The target is phosphoglycerate dehydrogenase from Corynebacterium.

Target sequence: MKYAIEPKPWEETIAVLDAAGFERTALSDASFLIYTGDGTDFPDPLPENIGFVQIPSAGVDHVLDAMKDSAVPWSNAAGVYDNTVAESTIALLLAQLHAHRRVNGTFDSYADMEAHTSYLYDDKTVAIIGAGGIGKRLISMLSGFGPRIIAVNRSGNPVEGADETYPISQVEKVWPKADYFVLIAPLTPATRHMVDAEAFTQMPNHAVVVNVGRGPLIKTEDLVAALEAGEIAGAALDVTDPEPLPEEHPLWQDKRVVITPHIANTQRSVREKIGAHTVKVAKAFAAGEQLPTLVDPKAGY

Starting minibinder sequence: GMTTVEQVMALLEKLDYVDALKVARENIPDPEGDFKATLKQQGTREEAMELIEDWLEALPEDELQVVLAAAEKELS

A model of the two together, with the target as the first chain:
Amino acid sequence: MKYAIEPKPWEETIAVLDAAGFERTALSDASFLIYTGDGTDFPDPLPENIGFVQIPSAGVDHVLDAMKDSAVPWSNAAGVYDNTVAESTIALLLAQLHAHRRVNGTFDSYADMEAHTSYLYDDKTVAIIGAGGIGKRLISMLSGFGPRIIAVNRSGNPVEGADETYPISQVEKVWPKADYFVLIAPLTPATRHMVDAEAFTQMPNHAVVVNVGRGPLIKTEDLVAALEAGEIAGAALDVTDPEPLPEEHPLWQDKRVVITPHIANTQRSVREKIGAHTVKVAKAFAAGEQLPTLVDPKAGY
Amino acid sequence: GMTTVEQVMALLEKLDYVDALKVARENIPDPEGDFKATLKQQGTREEAMELIEDWLEALPEDELQVVLAAAEKELS
Repeated sequence: MKYAIEPKPWEETIAVLDAAGFERTALSDASFLIYTGDGTDFPDPLPENIGFVQIPSAGVDHVLDAMKDSAVPWSNAAGVYDNTVAESTIALLLAQLHAHRRVNGTFDSYADMEAHTSYLYDDKTVAIIGAGGIGKRLISMLSGFGPRIIAVNRSGNPVEGADETYPISQVEKVWPKADYFVLIAPLTPATRHMVDAEAFTQMPNHAVVVNVGRGPLIKTEDLVAALEAGEIAGAALDVTDPEPLPEEHPLWQDKRVVITPHIANTQRSVREKIGAHTVKVAKAFAAGEQLPTLVDPKAGY
Repeated sequence: GMTTVEQVMALLEKLDYVDALKVARENIPDPEGDFKATLKQQGTREEAMELIEDWLEALPEDELQVVLAAAEKELS
């Protein structure tokens, strides 16, 4: 089956499709389109030979006009990147817990690292603030370590693998109940700065906060103050507020803080994973089956 | 009676999905780009509508009336 990938010819995506037996062609000869643009250059008109459009993101708000006028099915990337972010979350948490910021290039670091190393398996409780797709995948992965899980979602409806579930409106009840807090909730006005001075005061002094959601979920000046006061033990941040975090910011120098430059889901990983997902969608299309991540312009799903 | 947020959401539910997203994207104030960036991560109608409602609940009444008027116009 023939495909086009426009406007950006992502080599990682092409390699995956080629290995699966698909042939890259011009848009005028293709059976489907992988649209890699920002919406400003969507083909108009879409050639009649195109049977479906693949979008590499979960949201489609950048292509609404094109999608509304389209005579063909569209597929998004809902759930495609959940595993990557969940894995990166575990990496950040463990790097902080095992004192990886205290490595100094010699074995003289032993005493310092020993004093600050802790283990997830020691009957710990992990709170997952944002038990959506990524959060659910993280809960599944954490089962191998065996912590107690508190989930927080919009509804408070039970989450598989969680020992307790709270609605986000009651998140203040969670701060005193867990050892480690993972932030992967959507940024809303209600979740902006939800982890502030009051939240830190309610957490145990050994708490670690991991942020792989959005920087403004944490009030940054309150995090600095909480660390200085010993109200929590550390943080692991893939996102910051401001972003980028200024080079002189005190968090860079704090050995209790792990910071990564917004790489929980790298652009290379996006390009590889959308290739594999598109192979599945294209096979369903060729078989006359419903597309796995179909977007209905009227109903959504 | 219905709050203004409830009125907006009731109108958005009557719109086709793409039109509801367009109304929200164009009319919810977003000076930092946080709403649009988060909306881009929502892969279902339910997720998107929940996000929209959460953002509307923080708006002052005069801004809610702008969104309401836009939703009414789109339905007409």

All structures and effects described here are computed predictions, unverified by measurement.

## Mutant 1: position 43

Asparagine in place of the binder's Gly43 is predicted to render it less potent at binding the target. Gly43 sits in a loop and hydrogen-bonds through its backbone to the target's Asn76. With asparagine, the model cannot place the binder reliably. The loop may need glycine's flexibility, or may lack room for a side chain. The starting design stays.

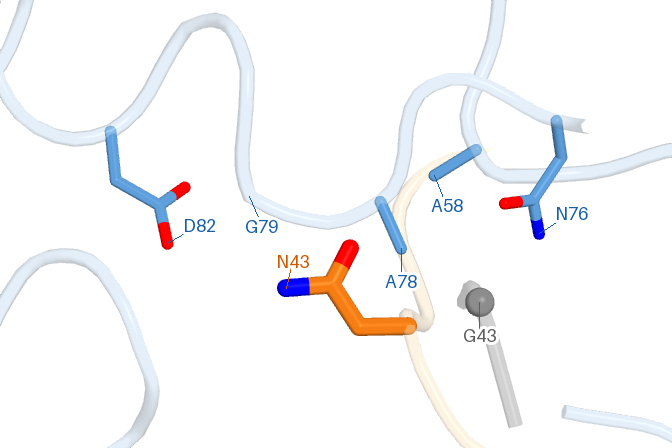
Asparagine (orange) in place of Gly43 (gray), with target residues including Ala58, Asn76 and Ala78 in blue. These views use one predicted model apiece and draw its polar contacts as dashes; the text counts only contacts that most of the models share.

## Mutant 2: position 34

Tyrosine in place of Asp34, in the binder's helix 3, is a probable improvement in predicted binding. Aspartate touches the target's Leu187 and forms salt bridges with Arg192 and Arg214. Tyrosine gives up the bridges and lies against Leu187 and Pro216, a nonpolar patch that plausibly suits a ring better. Nearby, the binder's Gln41 takes over from Thr38 in hydrogen-bonding to Arg214. Tyr34 is carried forward.

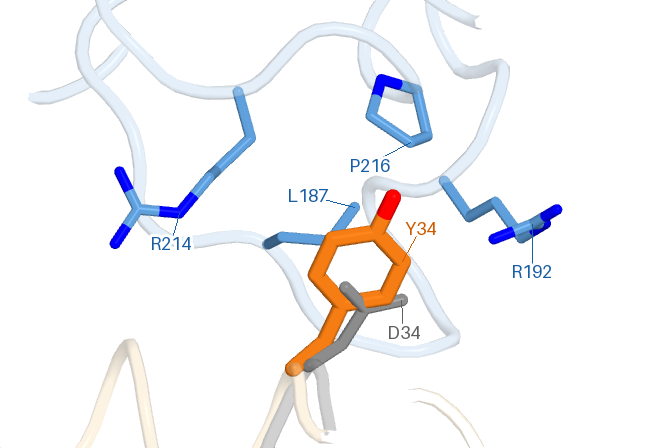
Tyrosine in place of Asp34, with the target's Leu187, Arg192, Arg214 and Pro216.

## Mutant 3: position 74

The mutant with proline in place of Glu74 is expected to bind less tightly than the best design so far. Glu74, in helix 5, only grazes the target's Lys68, and proline makes no lasting contact. The binder's Arg45 also loses touch with the target's Gly300. Proline probably disturbs the helix, besides removing a negative charge near the lysine. Glu74 stays.

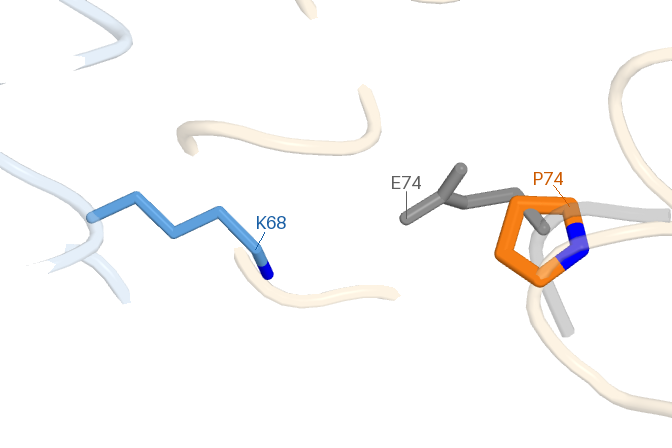
Proline in place of Glu74, with the target's Lys68.

## Mutant 4: positions 37 and 43

By the model's reckoning, glutamine in place of Ala37 with leucine in place of Gly43 makes a far weaker binder. Ala37, in helix 3, brushes the target's Arg214, while Gly43 bonds to Asn76. The mutant has no dependable placement, so its contacts cannot be read. Gly43 is a suspect after the asparagine result, but the two effects are not separated. Neither mutation is kept.

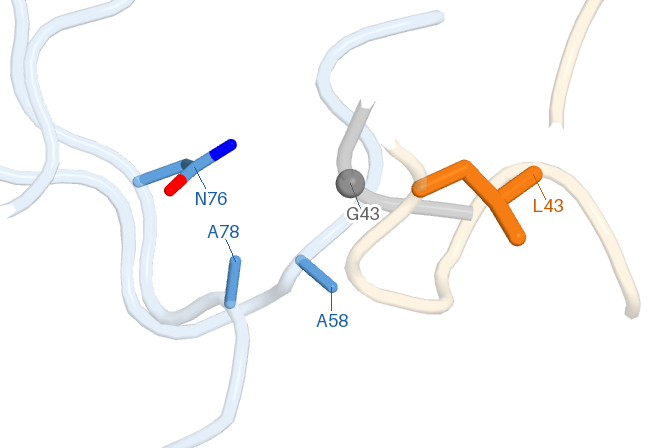
Leucine in place of Gly43, laid onto the earlier design's pose, with the target's Ala58, Asn76 and Ala78.

## Mutant 5: positions 16 and 22

With tyrosine in place of Asp16 and phenylalanine in place of Lys22, the mutant underperforms the best design so far in predicted binding. In its loop, Tyr16 adds the target's Ala299 to an existing contact with Lys298. In helix 2, Phe22 trades a salt bridge with the target's Asp65 for contact with Lys68. Some new contacts appear elsewhere, but the binder's Tyr17 and Val18 lose their backbone hydrogen bonds to the target's Pro297–Lys298 stretch. The lost polar pairings seem to outweigh the added surface. Both mutations are dropped.

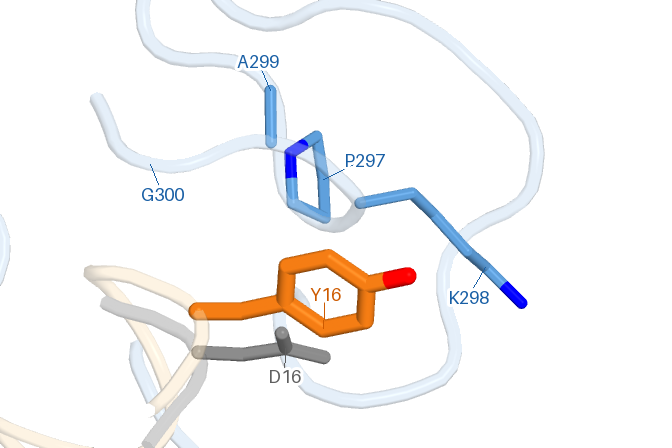
Tyrosine in place of Asp16, with the target's Pro297, Lys298, Ala299 and Gly300.

## Mutant 6: position 38

Glutamate in place of Thr38, in helix 3, renders the binder far more potent in the predictions. Threonine rests on the target's Pro186. Glutamate also lies along Leu187 and Arg214, hydrogen-bonding to the Leu187 backbone and forming a salt bridge with Arg214. The binder's Ala37 gains a backbone hydrogen bond to that arginine as Gln41 lets go. The longer acid likely restores the charge partner Arg214 lost with Asp34. Glu38 joins Tyr34.

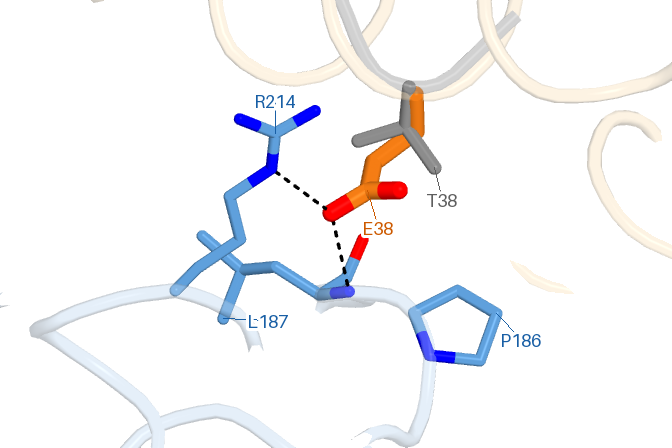
Glutamate in place of Thr38, with the target's Pro186, Leu187 and Arg214.

## Mutant 7: positions 25 and 38

Phenylalanine in place of Arg25, together with tryptophan in place of Glu38, is a probable large impairment to modelled binding. Phe25, in helix 2, still touches the target's Asp61 but cannot form arginine's salt bridge. Trp38 spreads onto the target's Ala185 and Gly213, yet loses the Arg214 bridge and the Leu187 hydrogen bond. The binder's Ala37 also releases Arg214. Bulk appears a poor substitute for charge, though either mutation could dominate. Neither is kept.

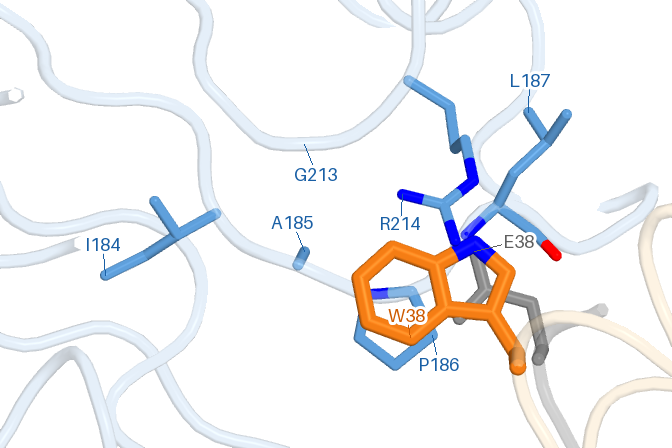
Tryptophan in place of Glu38, with target residues including Ala185, Pro186, Leu187, Gly213 and Arg214.

## Mutant 8: positions 54 and 74

The mutant with tryptophan in place of both Asp54 and Glu74 is expected to bind far less tightly. Asp54, in helix 4, touches the target's Thr188 and forms a salt bridge with Arg154, while Glu74 now pairs with Lys68. The model finds no convincing arrangement for the mutant. Lost charge pairing or crowding at either site could be responsible. Both acids stay.

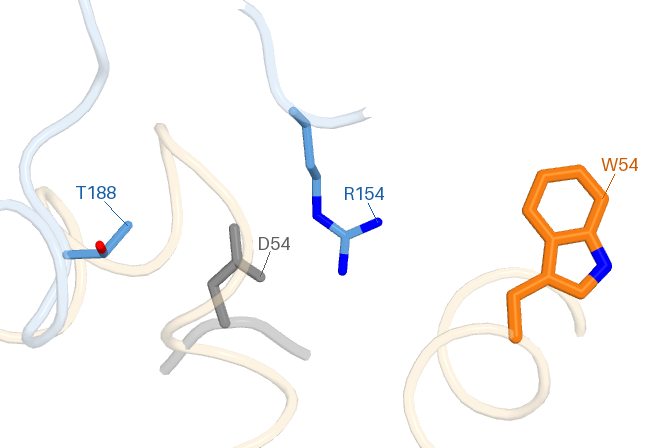
Tryptophan in place of Asp54, laid onto the earlier design's pose, with the target's Arg154 and Thr188.

## Mutant 9: position 43

By the model's reckoning, valine in place of Gly43 gives a far weaker binder than the best design so far. Valine touches the target's Ala78, but the backbone hydrogen bond to Asn76 disappears, and the binder's Tyr17 slides from the target's Val295 to Ala299. Together with the asparagine and leucine mutants, this suggests that a side chain here, polar or not, unseats the loop. Gly43 stays.

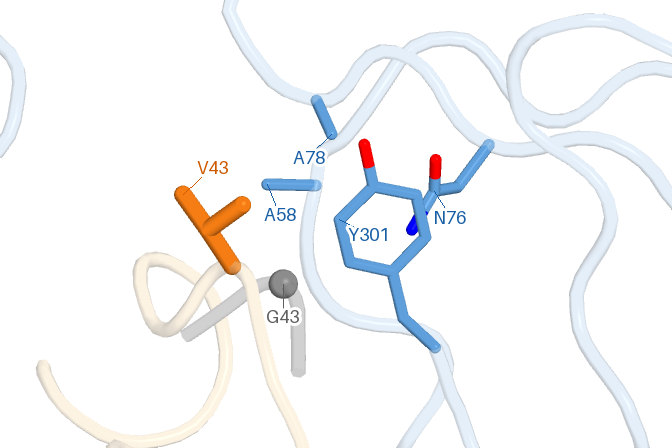
Valine in place of Gly43, with the target's Ala58, Asn76, Ala78 and Tyr301.

## Mutant 10: positions 40 and 42

With arginine in place of Lys40 and methionine in place of Gln42, the mutant outperforms the best design so far in predicted binding. Lys40, in helix 3, touches the target's Ser57 and bonds backbone to backbone with Gly59. Arginine keeps both, and its broad charged tip adds a salt bridge to Asp61 and a hydrogen bond to His62. In the following loop, Gln42 skims the target's Ala58 and Gly59, whereas Met42 settles on nonpolar Pro186. The binder's Arg25 also gains a hydrogen bond to the Asp61 backbone. Either mutation could be helping, and both are carried forward.

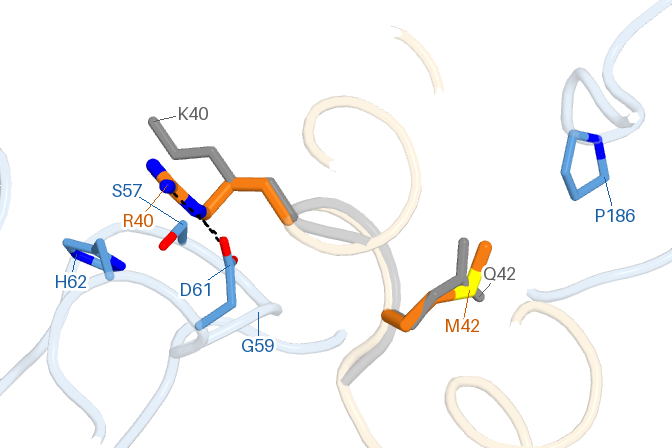
Arginine in place of Lys40 and methionine in place of Gln42, with the target's Ser57, Gly59, Asp61, His62 and Pro186.

## Mutant 11: positions 15 and 50

Tryptophan in place of Leu15 with glutamine in place of Glu50 is predicted to render the binder far less potent. Leu15, in a loop, is marginally in touch with the target's Lys298, and tryptophan finds no stable partner. In helix 4, Gln50 lies against the target's Arg154 as glutamate does. The binder's Glu57 gains a salt bridge to Arg154, while Arg25 loses its hydrogen bond to the Asp61 backbone. These small shifts do not explain so large a drop. Both mutations are discarded.

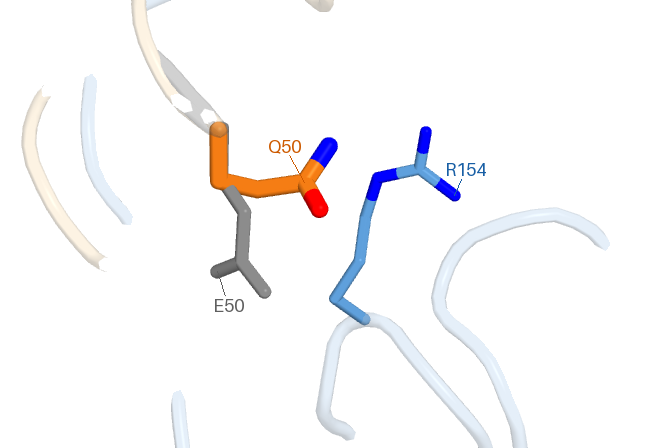
Glutamine in place of Glu50, with the target's Arg154.

## Mutant 12: positions 17 and 38

Phenylalanine in place of Tyr17 plus serine in place of Glu38 is a probable large impairment to computed binding. Phe17, in helix 2, keeps its backbone bonds to the target's Pro297 and Lys298, but shifts from Val295 toward Ala299. Short, uncharged Ser38 hardly reaches the target's Leu187 and loses the Arg214 salt bridge. The binder's Tyr34 and Ala37 lose Arg214 too. Given glutamate's earlier effect, serine is the likelier cause, although Phe17 may contribute. Neither is kept.

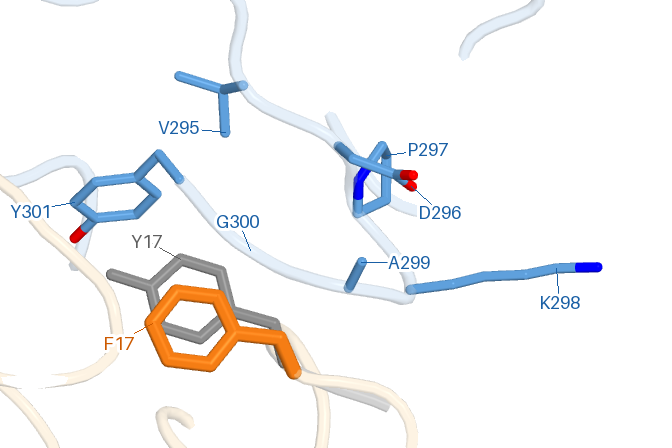
Phenylalanine in place of Tyr17, with the target's Val295 through Tyr301.

## Mutant 13: position 19

The mutant with glutamate in place of Asp19 is expected to bind about as well as the best design so far. Asp19, in helix 2, forms a salt bridge with the target's Lys68, while the longer glutamate holds no persistent contact. That bridge apparently adds little. Asp19 stays.

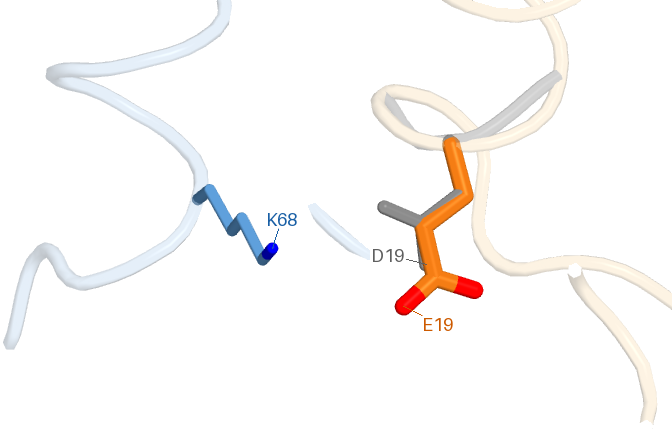
Glutamate in place of Asp19, with the target's Lys68.

## Mutant 14: position 53

By the model's reckoning, glutamine in place of Glu53 makes about as good a binder. This helix 4 position goes from a salt bridge with the target's Arg154 to a glancing contact. The binder's Asp54 also pairs with that arginine, which may make Glu53 redundant. The mutation is not adopted.

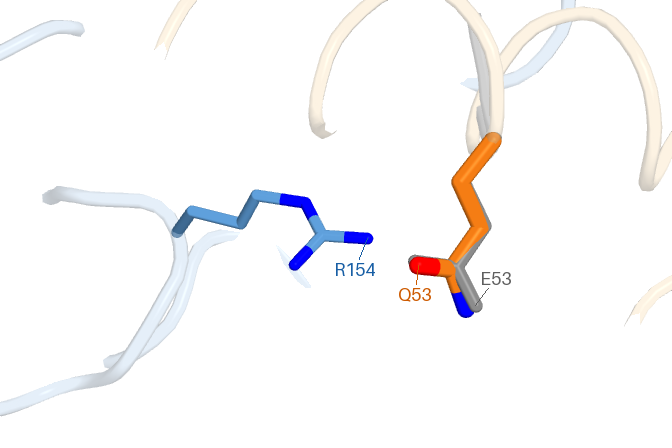
Glutamine in place of Glu53, with the target's Arg154.

## Mutant 15: position 40

With lysine in place of Arg40, the mutant underperforms the best design so far in predicted binding. Lysine retains the target's Ser57 and the Gly59 backbone bond but loses Asp61 and His62, and the binder's Arg25 loses its bond to the Asp61 backbone. Because Met42 is still present, this reversal isolates a benefit from arginine, probably its reach and multiple hydrogen-bond donors. Arg40 stays.

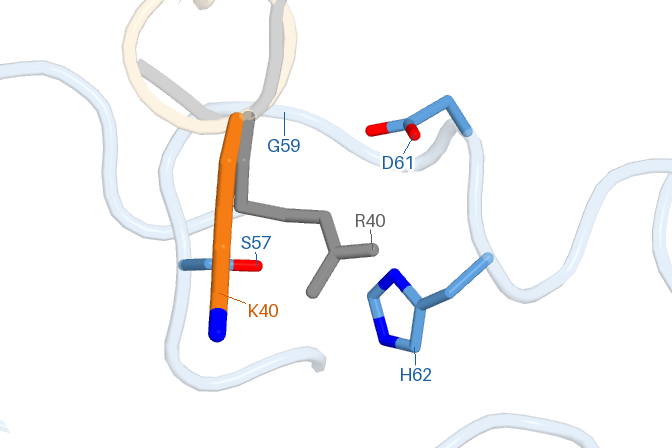
Lysine in place of Arg40, with the target's Ser57, Gly59, Asp61 and His62.

## Mutant 16: position 39

Phenylalanine in place of Leu39, in helix 3, is predicted to render the binder neither more nor less potent. Both side chains rest against the target's Asp61, and the binder's Tyr34 loses its contact with Arg214 at no evident cost. The larger ring seems tolerated but finds no new partner. Leu39 stays.

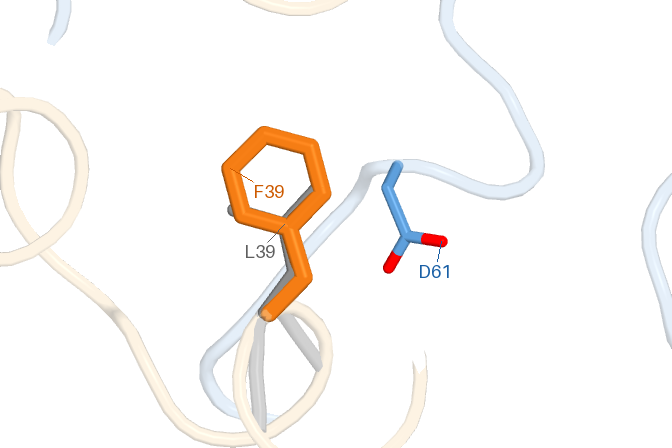
Phenylalanine in place of Leu39, with the target's Asp61.

## What the target wants

The best design overall is mutant 10, carrying Tyr34, Glu38, Arg40 and Met42. It is predicted to bind far better than the start, with a confidently modelled interface.

Final sequence: GMTTVEQVMALLEKLDYVDALKVARENIPDPEGYFKAELRQMGTREEAMELIEDWLEALPEDELQVVLAAAEKELS

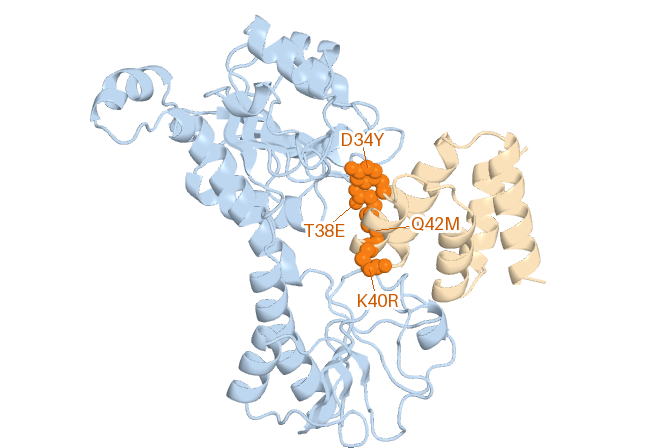
The final complex, with the target pale blue, the binder pale orange and the side chains that differ from the start as orange spheres.

On the binder's helix 3, the predictions favor an aromatic ring at 34 against the target's Leu187 and Pro216, glutamate at 38 for Arg214 and the Leu187 backbone, and arginine at 40 for Asp61 and His62. In the next loop they favor glycine at 43, bonded to the target's Asn76. Met42 fits against Pro186, though its own contribution is untested.

Helix 2 holds the target's Pro297 and Lys298 through the backbone of Tyr17 and Val18, with Lys22 and Arg25 facing the target's Asp65 and Asp61. Helix 4 sets Asp54 against the target's Arg154 and Trp55 against Thr188 and Pro189. These look worth preserving, but they were changed only in double mutants or not at all. Positions 19, 39 and 53 tolerate the conservative changes tried.

The predictions disfavor side chains at 43, proline at 74, lysine at 40, and combinations that remove Glu38 or trade salt-bridging residues for aromatic bulk. Tyr34 is the exception to that last pattern, probably because its ring has a nonpolar patch to cover.